Design review of a nanobody against RimM

The target was ribosome maturation factor RimM from Bacillota.

Target sequence: MNRNNLLKILKNCEKNKEIVRIYLKYEDNYYYYIPIKINEEFFLGTEEEDFLLDGYSIRRIKDIKSAEPRDDLTSTIIKEEGLLENLIIPEIDLNSWENIFSSLSKINQNIIIEDEYNEEFWIGKIIDIKRDYILFKHFDADGIWSEEPIKIGYNIVTSITFNSRYVDVFSKYV

Starting nanobody, numbered sequentially along the chain: DVQLVESGGGLVQPGGSLRLSCAASESISRKAAMAWYRQGPGEQRELVAVILSKGFIKYADSVKGRFTISRDNAKNMVYLLMSNLRPEDTAVYYCNRLLGGPWGQGTQVTVSS

Folding the sequences together gives this model.
């Protein structure tokens, strides 16, 4: 799908608060989001699964292969049940990765950062924000923090997840 | 909306191996932690392994070093590779999201000489 048609679909779903099915370039699969905020470079949305809106994701527009509106019974039920009325819109400045991470650091919670092309995954907290990278302290599945922060360059970040059920669950055991 | 179907169980001798599969009817969120559970005869269902990502995995002590959990998001699959099986691994094995919804039928694993 070309970029202009992709952005048109995403912005229309953002305006109407409708579920969009998103296909990513690096895998043959799809995910459902309700778009919250979109610009030429970044997508902020909440993920829908089984009538639950769970946390927020930030993704690069360039990693999205295609998108299509979801127009089915699930979409109708979410609207009729008023599930969007409980959605808290996070204050994220989408103008750059530096601005995104600056906004996230104010939320004071653990986040997931991924490089999905290389199967890299980190969960933890931002220690410092620089022009081209962050310092990030992460923990493992046993709840043990790394001894030293790692350097994560903005150019490799494909996805950020925050304020989600599993981030919260694993954060309790660190 | 998402159905999870377990398969790959069977009868195997002690020391043997099996690979269990969990097929989802549609995509599973990349941020969802997936898990394998098991329930032996007369036992409570117990957590066996959890995966959030390739580098974020936890095992029950009883299976650590013998079992390997993995997931393939492109194929909507979760796997459990079981090696060096013992009679006490005999159970119905279930796949679900960690803290997830309804249970499927599971897949029976029987380790017997």
């Amino acid at each position: 799908m070309n970029r202009n048609n992709l952005l048109k679909i995403l912005k229309n779903c953002e305006k109407n608060k409708e579920i969009v099915r998103i296909y990513l370039k690096y895998e043959d699969n799809y995910y459902y989001y309700i778009p919250i905020k979109i610009n030429e470079e970044f997508f902020l949305g909440t993920e829908e699964e089984d009538f639950l809106l769970d946390g927020y994701s930030i993704r690069r527009i360039k990693d999205i292969k295609s998108a299509e509106p979801r127009d089915d019974l699930t979409s109708t039920i979410i609207k009729e049940e008023g599930l969007l009325e409980n959605l808290i819109i996070p204050e994220i400045d989408l103008n750059s990765w530096e601005n995104i991470f600056s906004s996230l650091s104010k939320i004071n919670q653990n986040i997931i950062i991924e490089d999905e092309y290389n199967e890299e995954f980190w969960i933890g907290k931002i220690i410092d924000i620089k022009r081209d990278y962050i310092l990030f302290k992460h923990f493992d599945a046993d709840g043990i923090w790394s001894e030293e922060p790692i350097k994560i360059g903005y150019n490799i970040v494909t996805s950020i997840t925050f304020n989600s059920r599993y981030v919260d669950v694993f954060s309790k055991y660190v | 909306d998402v159905q999870l179907v377990e398969s790959g169980g069977g009868l195997v001798q002690p020391g043997g191996s099996l690979r269990l599969s969990c097929a989802a009817s549609e995509s599973i969120s990349r941020k969802a932690a997936m898990a394998w559970y098991r329930q032996g005869p007369g036992e409570q269902r117990e957590l066996v392994a959890v995966i959030l990502s390739k580098g974020f995995i936890k095992y029950a002590d009883s299976v650590k070093g013998r079992f390997t959990i993995s997931r393939d998001n492109a194929k909507n699959m979760v796997y459990l590779l079981m090696s060096n099986l013992r009679p006490e691994d005999t159970a119905v094995y279930y796949c679900n999201r960690l803290l997830g919804g309804p249970w499927g039928q599971g897949t029976q694993v029987t380790v017997s000489s």

All structures and binding effects described here were computed, and none was measured.

The first variant carried G55N in the binder's CDR2, where glycine had made no steady contact with the target. Under this replacement, predicted affinity went up. The asparagine hydrogen-bonded to the backbone of target E119, and neighbouring binder K54 now packed against that glutamate. The amide probably helped anchor the loop from a previously idle position. This variant became the reference, the design on which later variants were built and judged.

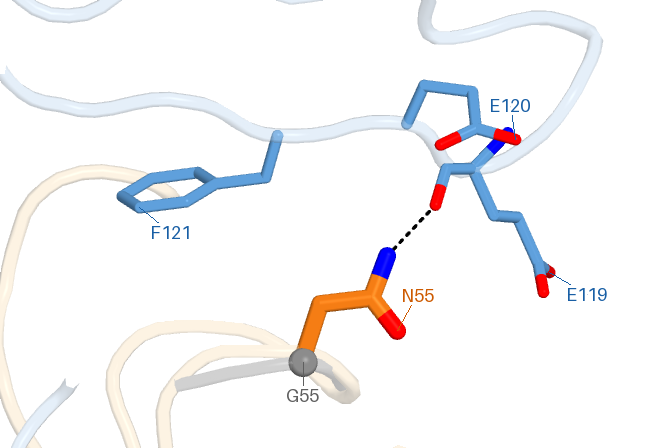
G55N near target E119, E120 and F121, with the old side chain in gray, the new one in orange and target residues in blue. The close-ups each come from a single predicted structure, whose polar contacts are dashed; a bond that most other predictions lack is treated as absent in the text.

Next came R30S/K58R. Binder R30, in CDR1, had formed salt bridges with target E27, E114 and E116 and packed against Y31 and E116, while binder K58, in CDR2, had paired with target D142. The model suggested that this variant bound far less strongly than the reference. R58 kept its salt bridge and added packing on target A141, but S30 retained only the contact with Y31. Removing a positive charge from the glutamate cluster was a plausible cause, although the pair could not separate the two effects.

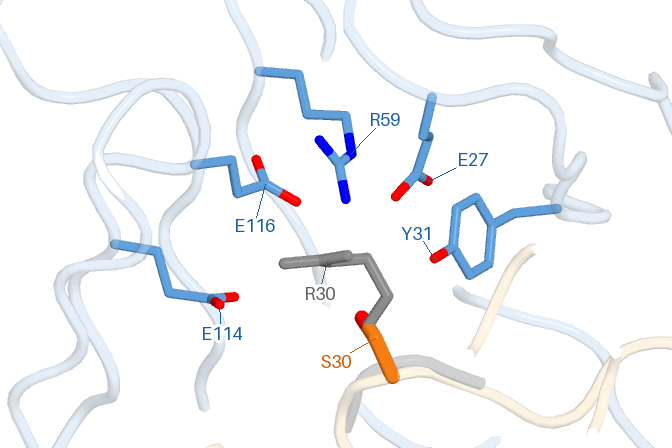
R30S with target E27, Y31, R59, E114 and E116.

S27Y changed a CDR1 serine that had rested against target Y30 and hydrogen-bonded to its backbone. What followed for predicted binding was no net effect. The tyrosine kept both interactions and reached target N29, while binder K31 traded its salt bridge with target E47 for one with E114. The ring appeared to fit without offering an advantage, and S27 stayed.

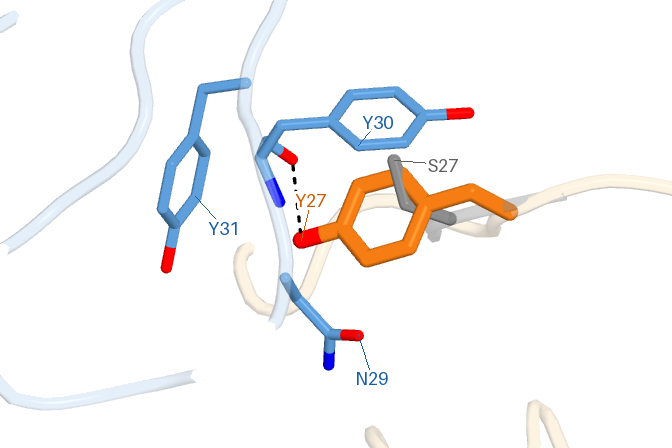
S27Y with target N29, Y30 and Y31.

R30S was then tried alone, again removing the binder arginine that had bridged target E27, E114 and E116. The modelled interface became weaker. Serine touched only target Y31, and binder K31 swung from target E47 to E114, evidently without making up the loss. This supported a need for a long, positive side chain at position 30. The drop was smaller than with R30S/K58R, which suggested that K58R had added a cost its contacts did not explain.

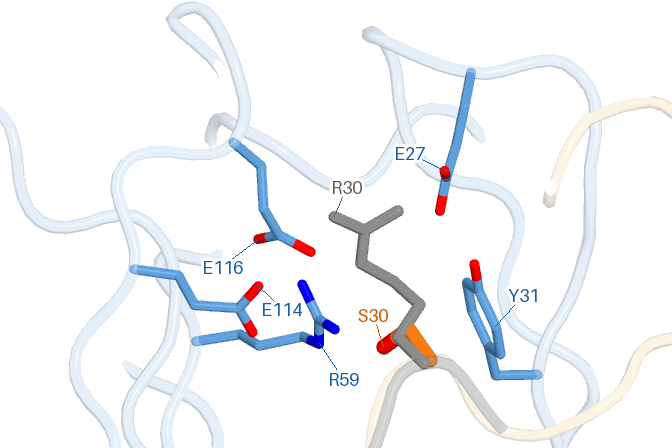
R30S beside target E27, E114 and E116, with Y31 and R59 also drawn.

F56Y added a hydroxyl to the CDR2 ring that had packed against target F121, I123, F139, D140, A141 and F170. The prediction was worse binding. The tyrosine hydrogen-bonded to the backbone of target I123 and F139 but lost A141 and F170. Elsewhere, binder N55 lost its hydrogen bond to target E119, and binder L98 its backbone bond to target Y166. Accommodating the hydroxyl in this largely hydrophobic pocket may have shifted the binder.

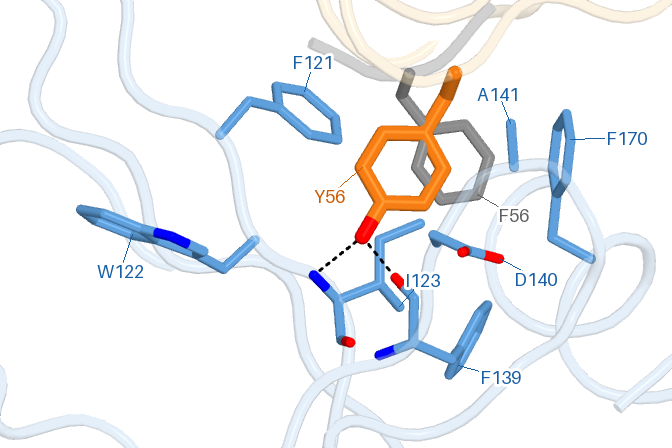
F56Y among target F121, I123, F139, D140, A141 and F170.

A32R/L52W enlarged binder A32 in CDR1, which had touched target Y166, and binder L52 in CDR2, which had packed on target F121 and F170. According to the model, the pair greatly weakened the interface. R32 gained a salt bridge with target E49 and a hydrogen bond to Y166, but sat near the like charge of target R165. W52 added packing on Y166, while binder R30 lost its bridge to target E114. Crowding or repulsion may have outweighed the new contacts, and neither replacement could be blamed individually.

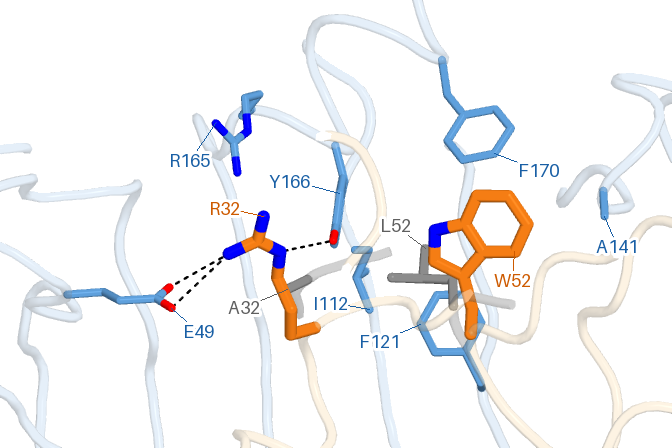
A32R/L52W with target E49, F121, R165, Y166 and F170.

R30S/A33D combined removal of the binder arginine at the glutamate cluster with a change to CDR1 A33, which had lain against target Y166 and F170. Predicted affinity fell sharply. The model could not place this variant reliably, so there were no new contacts to read. Since R30S alone had cost less, the aspartate probably added to the damage by putting a charge against aromatic rings.

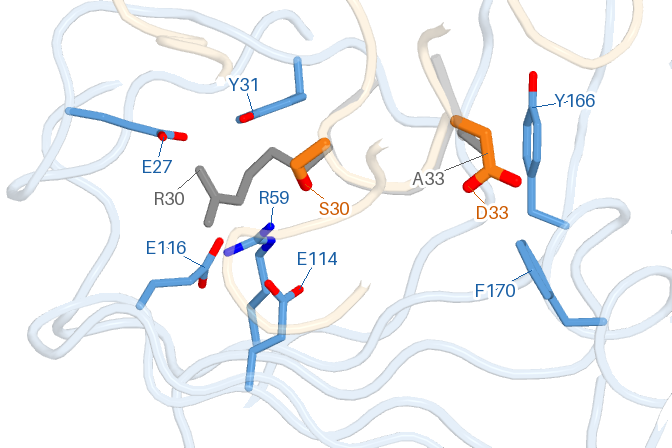
R30S/A33D with target E27, E114, E116, Y166 and F170.

L98R replaced a CDR3 leucine that had packed on target Y166 and F170 and made a backbone hydrogen bond to Y166. This variant was expected to bind less strongly than the reference. The arginine kept only the packing on Y166, and binder A33 and L52 also lost touch with target F170. Leucine seemed to hold together a hydrophobic cluster that a charged side chain could not sustain.

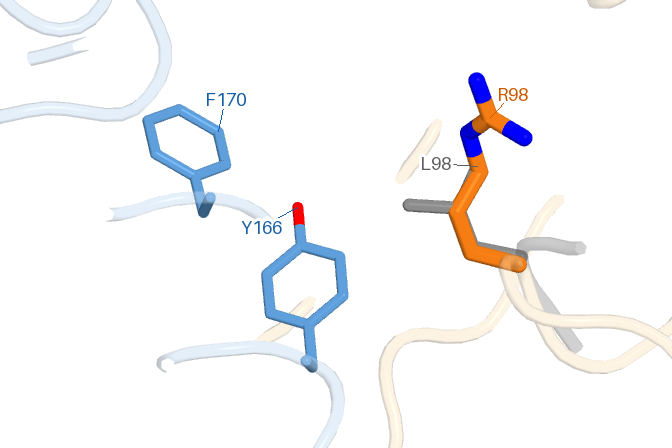
L98R with target Y166 and F170.

In S27T/I57L, binder S27 had contacted target Y30 and its backbone, whereas I57, in CDR2, had only grazed target A141. The computed effect on binding was neutral. Threonine kept the serine's interactions, hydrogen-bonded to target N29 and packed on N29 and Y31, while leucine remained as peripheral as isoleucine. Extra contacts at this edge apparently counted for little, and neither replacement was kept.

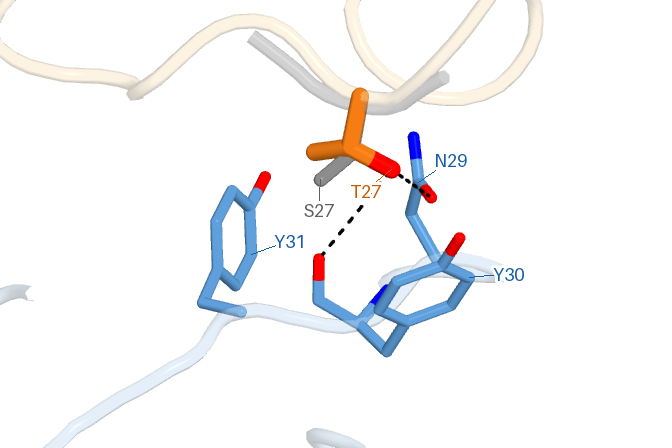
S27T with target N29, Y30 and Y31.

L52T shortened the binder leucine that had lain against target F121 and F170. The predicted interface became much weaker. No dependable bound arrangement emerged. A shorter, more polar side chain probably left the space beside these rings poorly filled, and because this was a lone replacement, it marked L52 as important.

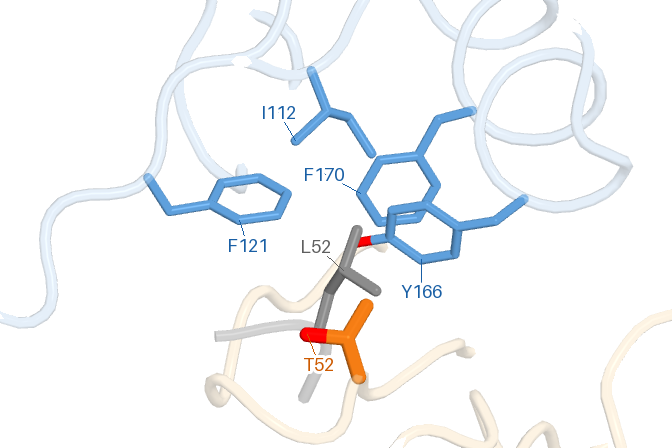
L52T with target I112, F121, Y166 and F170.

K31N/A32S changed adjacent CDR1 residues. Binder K31 had formed a salt bridge with target E47, hydrogen-bonded to S57 and packed on T161, and binder A32 had touched target Y166. The forecast was better binding. N31 gave up E47 and S57 but hydrogen-bonded to T161, and S32 added a hydrogen bond to target E49 while staying against Y166. Binder R97 also packed on E49. Short polar groups may have fitted more snugly than a lysine that had switched partners between variants, though the credit belonged to the pair. Both were carried forward with G55N as the new reference.

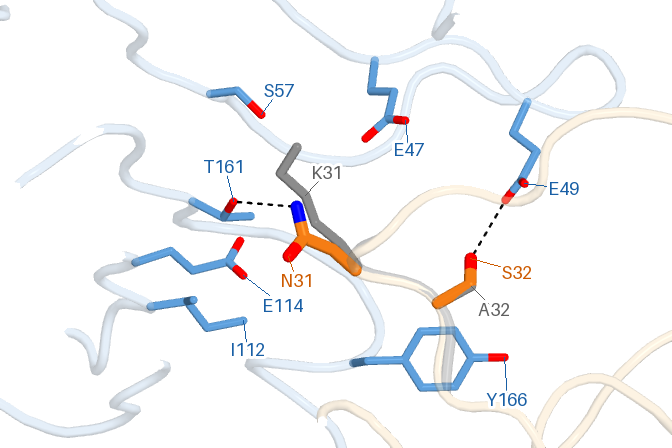
K31N/A32S with target E47, E49, S57, T161 and Y166.

S29H/F56Y followed. Binder S29, in CDR1, had hydrogen-bonded to target E47 and, through its backbone, to E49, while binder F56 had filled the pocket around target F121, I123 and F139. The model indicated a weakened interface. H29 packed on target Y31, Y33, E47 and E49 and bonded to the backbone of Y32 and E48, but lost the bond to E47. Y56 made its backbone bonds again, this time keeping all the phenylalanine's packing, yet binder L98 lost its hold on target Y166. That recurring disturbance was consistent with the tyrosine displacing the binder, and the histidine's own effect stayed unresolved.

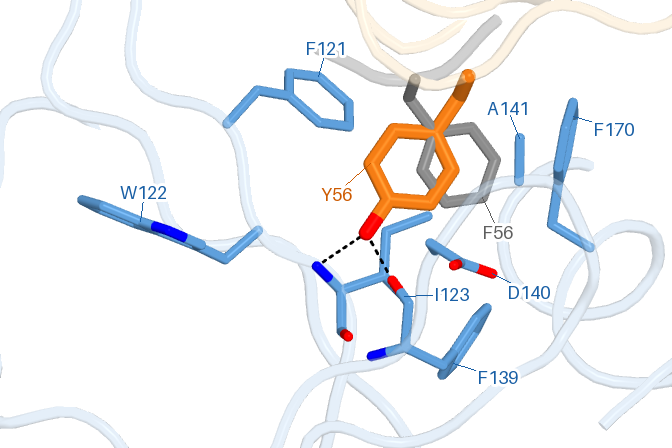
F56Y with target F121, W122, I123, F139 and F170.

R30Y/L52W put aromatic rings in place of binder R30, the partner of the target's glutamate cluster, and binder L52, which had packed on target F121 and F170. Computed affinity dropped steeply. The binder's Y30 hydrogen-bonded to target E27 and packed on E27, Y31 and E116, but could form no salt bridges. W52 kept the leucine's partners, while binder A33 lost target F170. Lost charge pairing and excess bulk were both plausible causes.

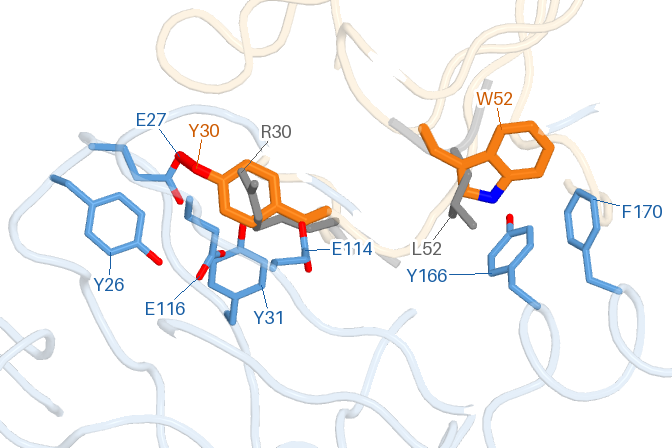
R30Y/L52W with target E27, Y31, E114, E116, Y166 and F170.

S27I/K54R altered the binder serine bonded to the backbone of target Y30 and the CDR2 lysine that had packed and paired with target E119. This variant was predicted to bind about as strongly as the reference. Isoleucine lost the hydrogen bond but packed on target N29, Y30 and Y31. Arginine kept the salt bridge and added bonds to the backbone of target N118 and E119. Either both positions were tolerant or the effects cancelled, and the reference stood.

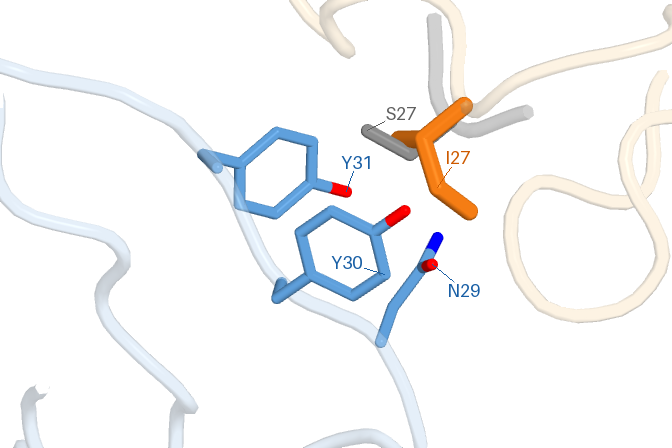
S27I with target N29, Y30 and Y31.

F56V/K58V shrank the binder's pocket-filling phenylalanine and the lysine that had packed on target A141 and paired with D142. What followed in the prediction was severe impairment. The variant had no trustworthy placement on the target. Valine was presumably too short to fill the pocket and could not replace the salt bridge, but the share of each loss was unknown.

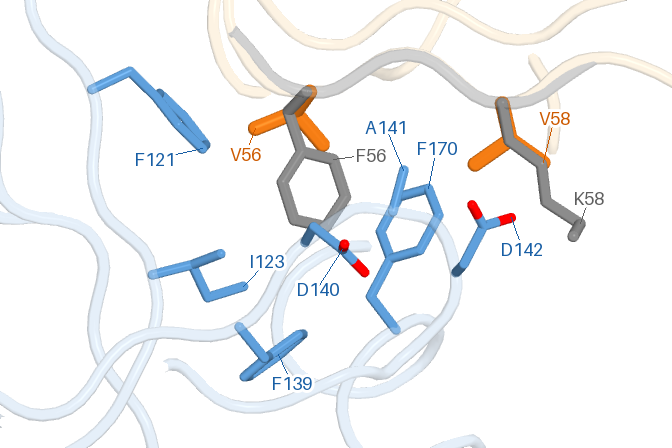
F56V/K58V laid onto the reference's pose, with target F121, I123, F139, A141, D142 and F170.

S32W/L98M replaced binder S32, which had bonded to target E49 and touched Y166, and binder L98, which had engaged target Y166 and F170. The modelled interface became weaker. Both new residues preserved those contacts, and the tryptophan added packing on target E49 and L52. Away from the replacements, binder V2 lost its backbone bond to target D50, and binder E26 approached that like charge. The local contacts did not explain the decline, though the bulky ring may have nudged the binder out of place.

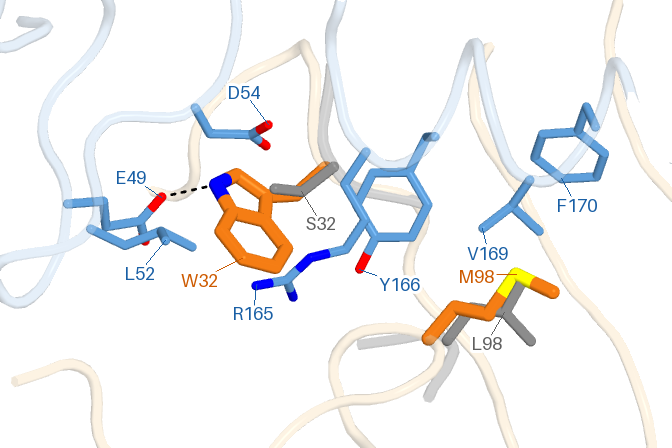
S32W/L98M with target E49, L52, Y166 and F170.

The best design overall was K31N/A32S/G55N. It had a confidently modelled interface and was predicted to bind far better than the starting nanobody.

Final sequence: DVQLVESGGGLVQPGGSLRLSCAASESISRNSAMAWYRQGPGEQRELVAVILSKNFIKYADSVKGRFTISRDNAKNMVYLLMSNLRPEDTAVYYCNRLLGGPWGQGTQVTVSS

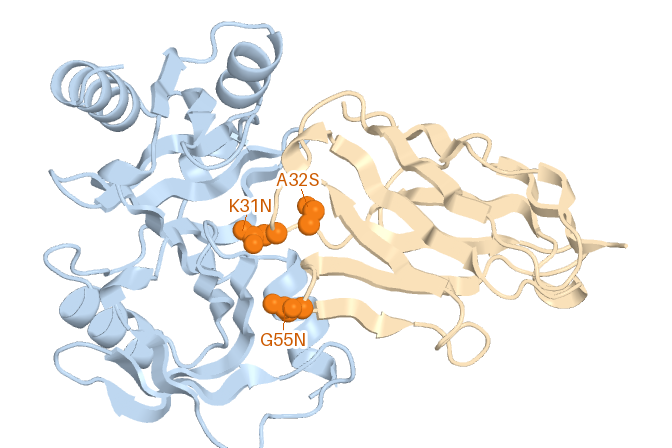
The final complex, with the target in pale blue, the binder in pale orange and the side chains that differ from the start as orange spheres.

For this target, the predictions favored a closely fitted hydrophobic core: binder A33, L52 and L98 against the aromatic surface of target F121, Y166 and F170, with binder F56 in the pocket by target I123 and F139. Around it, they favored arginine at binder position 30 for target E27, E114 and E116, and the best design kept binder K54, K58 and R97 opposite target E119, D142 and E49. The predicted gains came from small polar residues, with binder N55 reaching the backbone of target E119 and the N31/S32 pair reaching target T161 and E49. Binder position 27 tolerated varied side chains without benefit. The predictions argued against losing the charge at binder position 30, adding charge at 33 or 98, shortening L52 or adding a hydroxyl to F56. Bulky residues at 32 or 52 and valine at 56 and 58 also fared poorly, though they were tried only in combinations.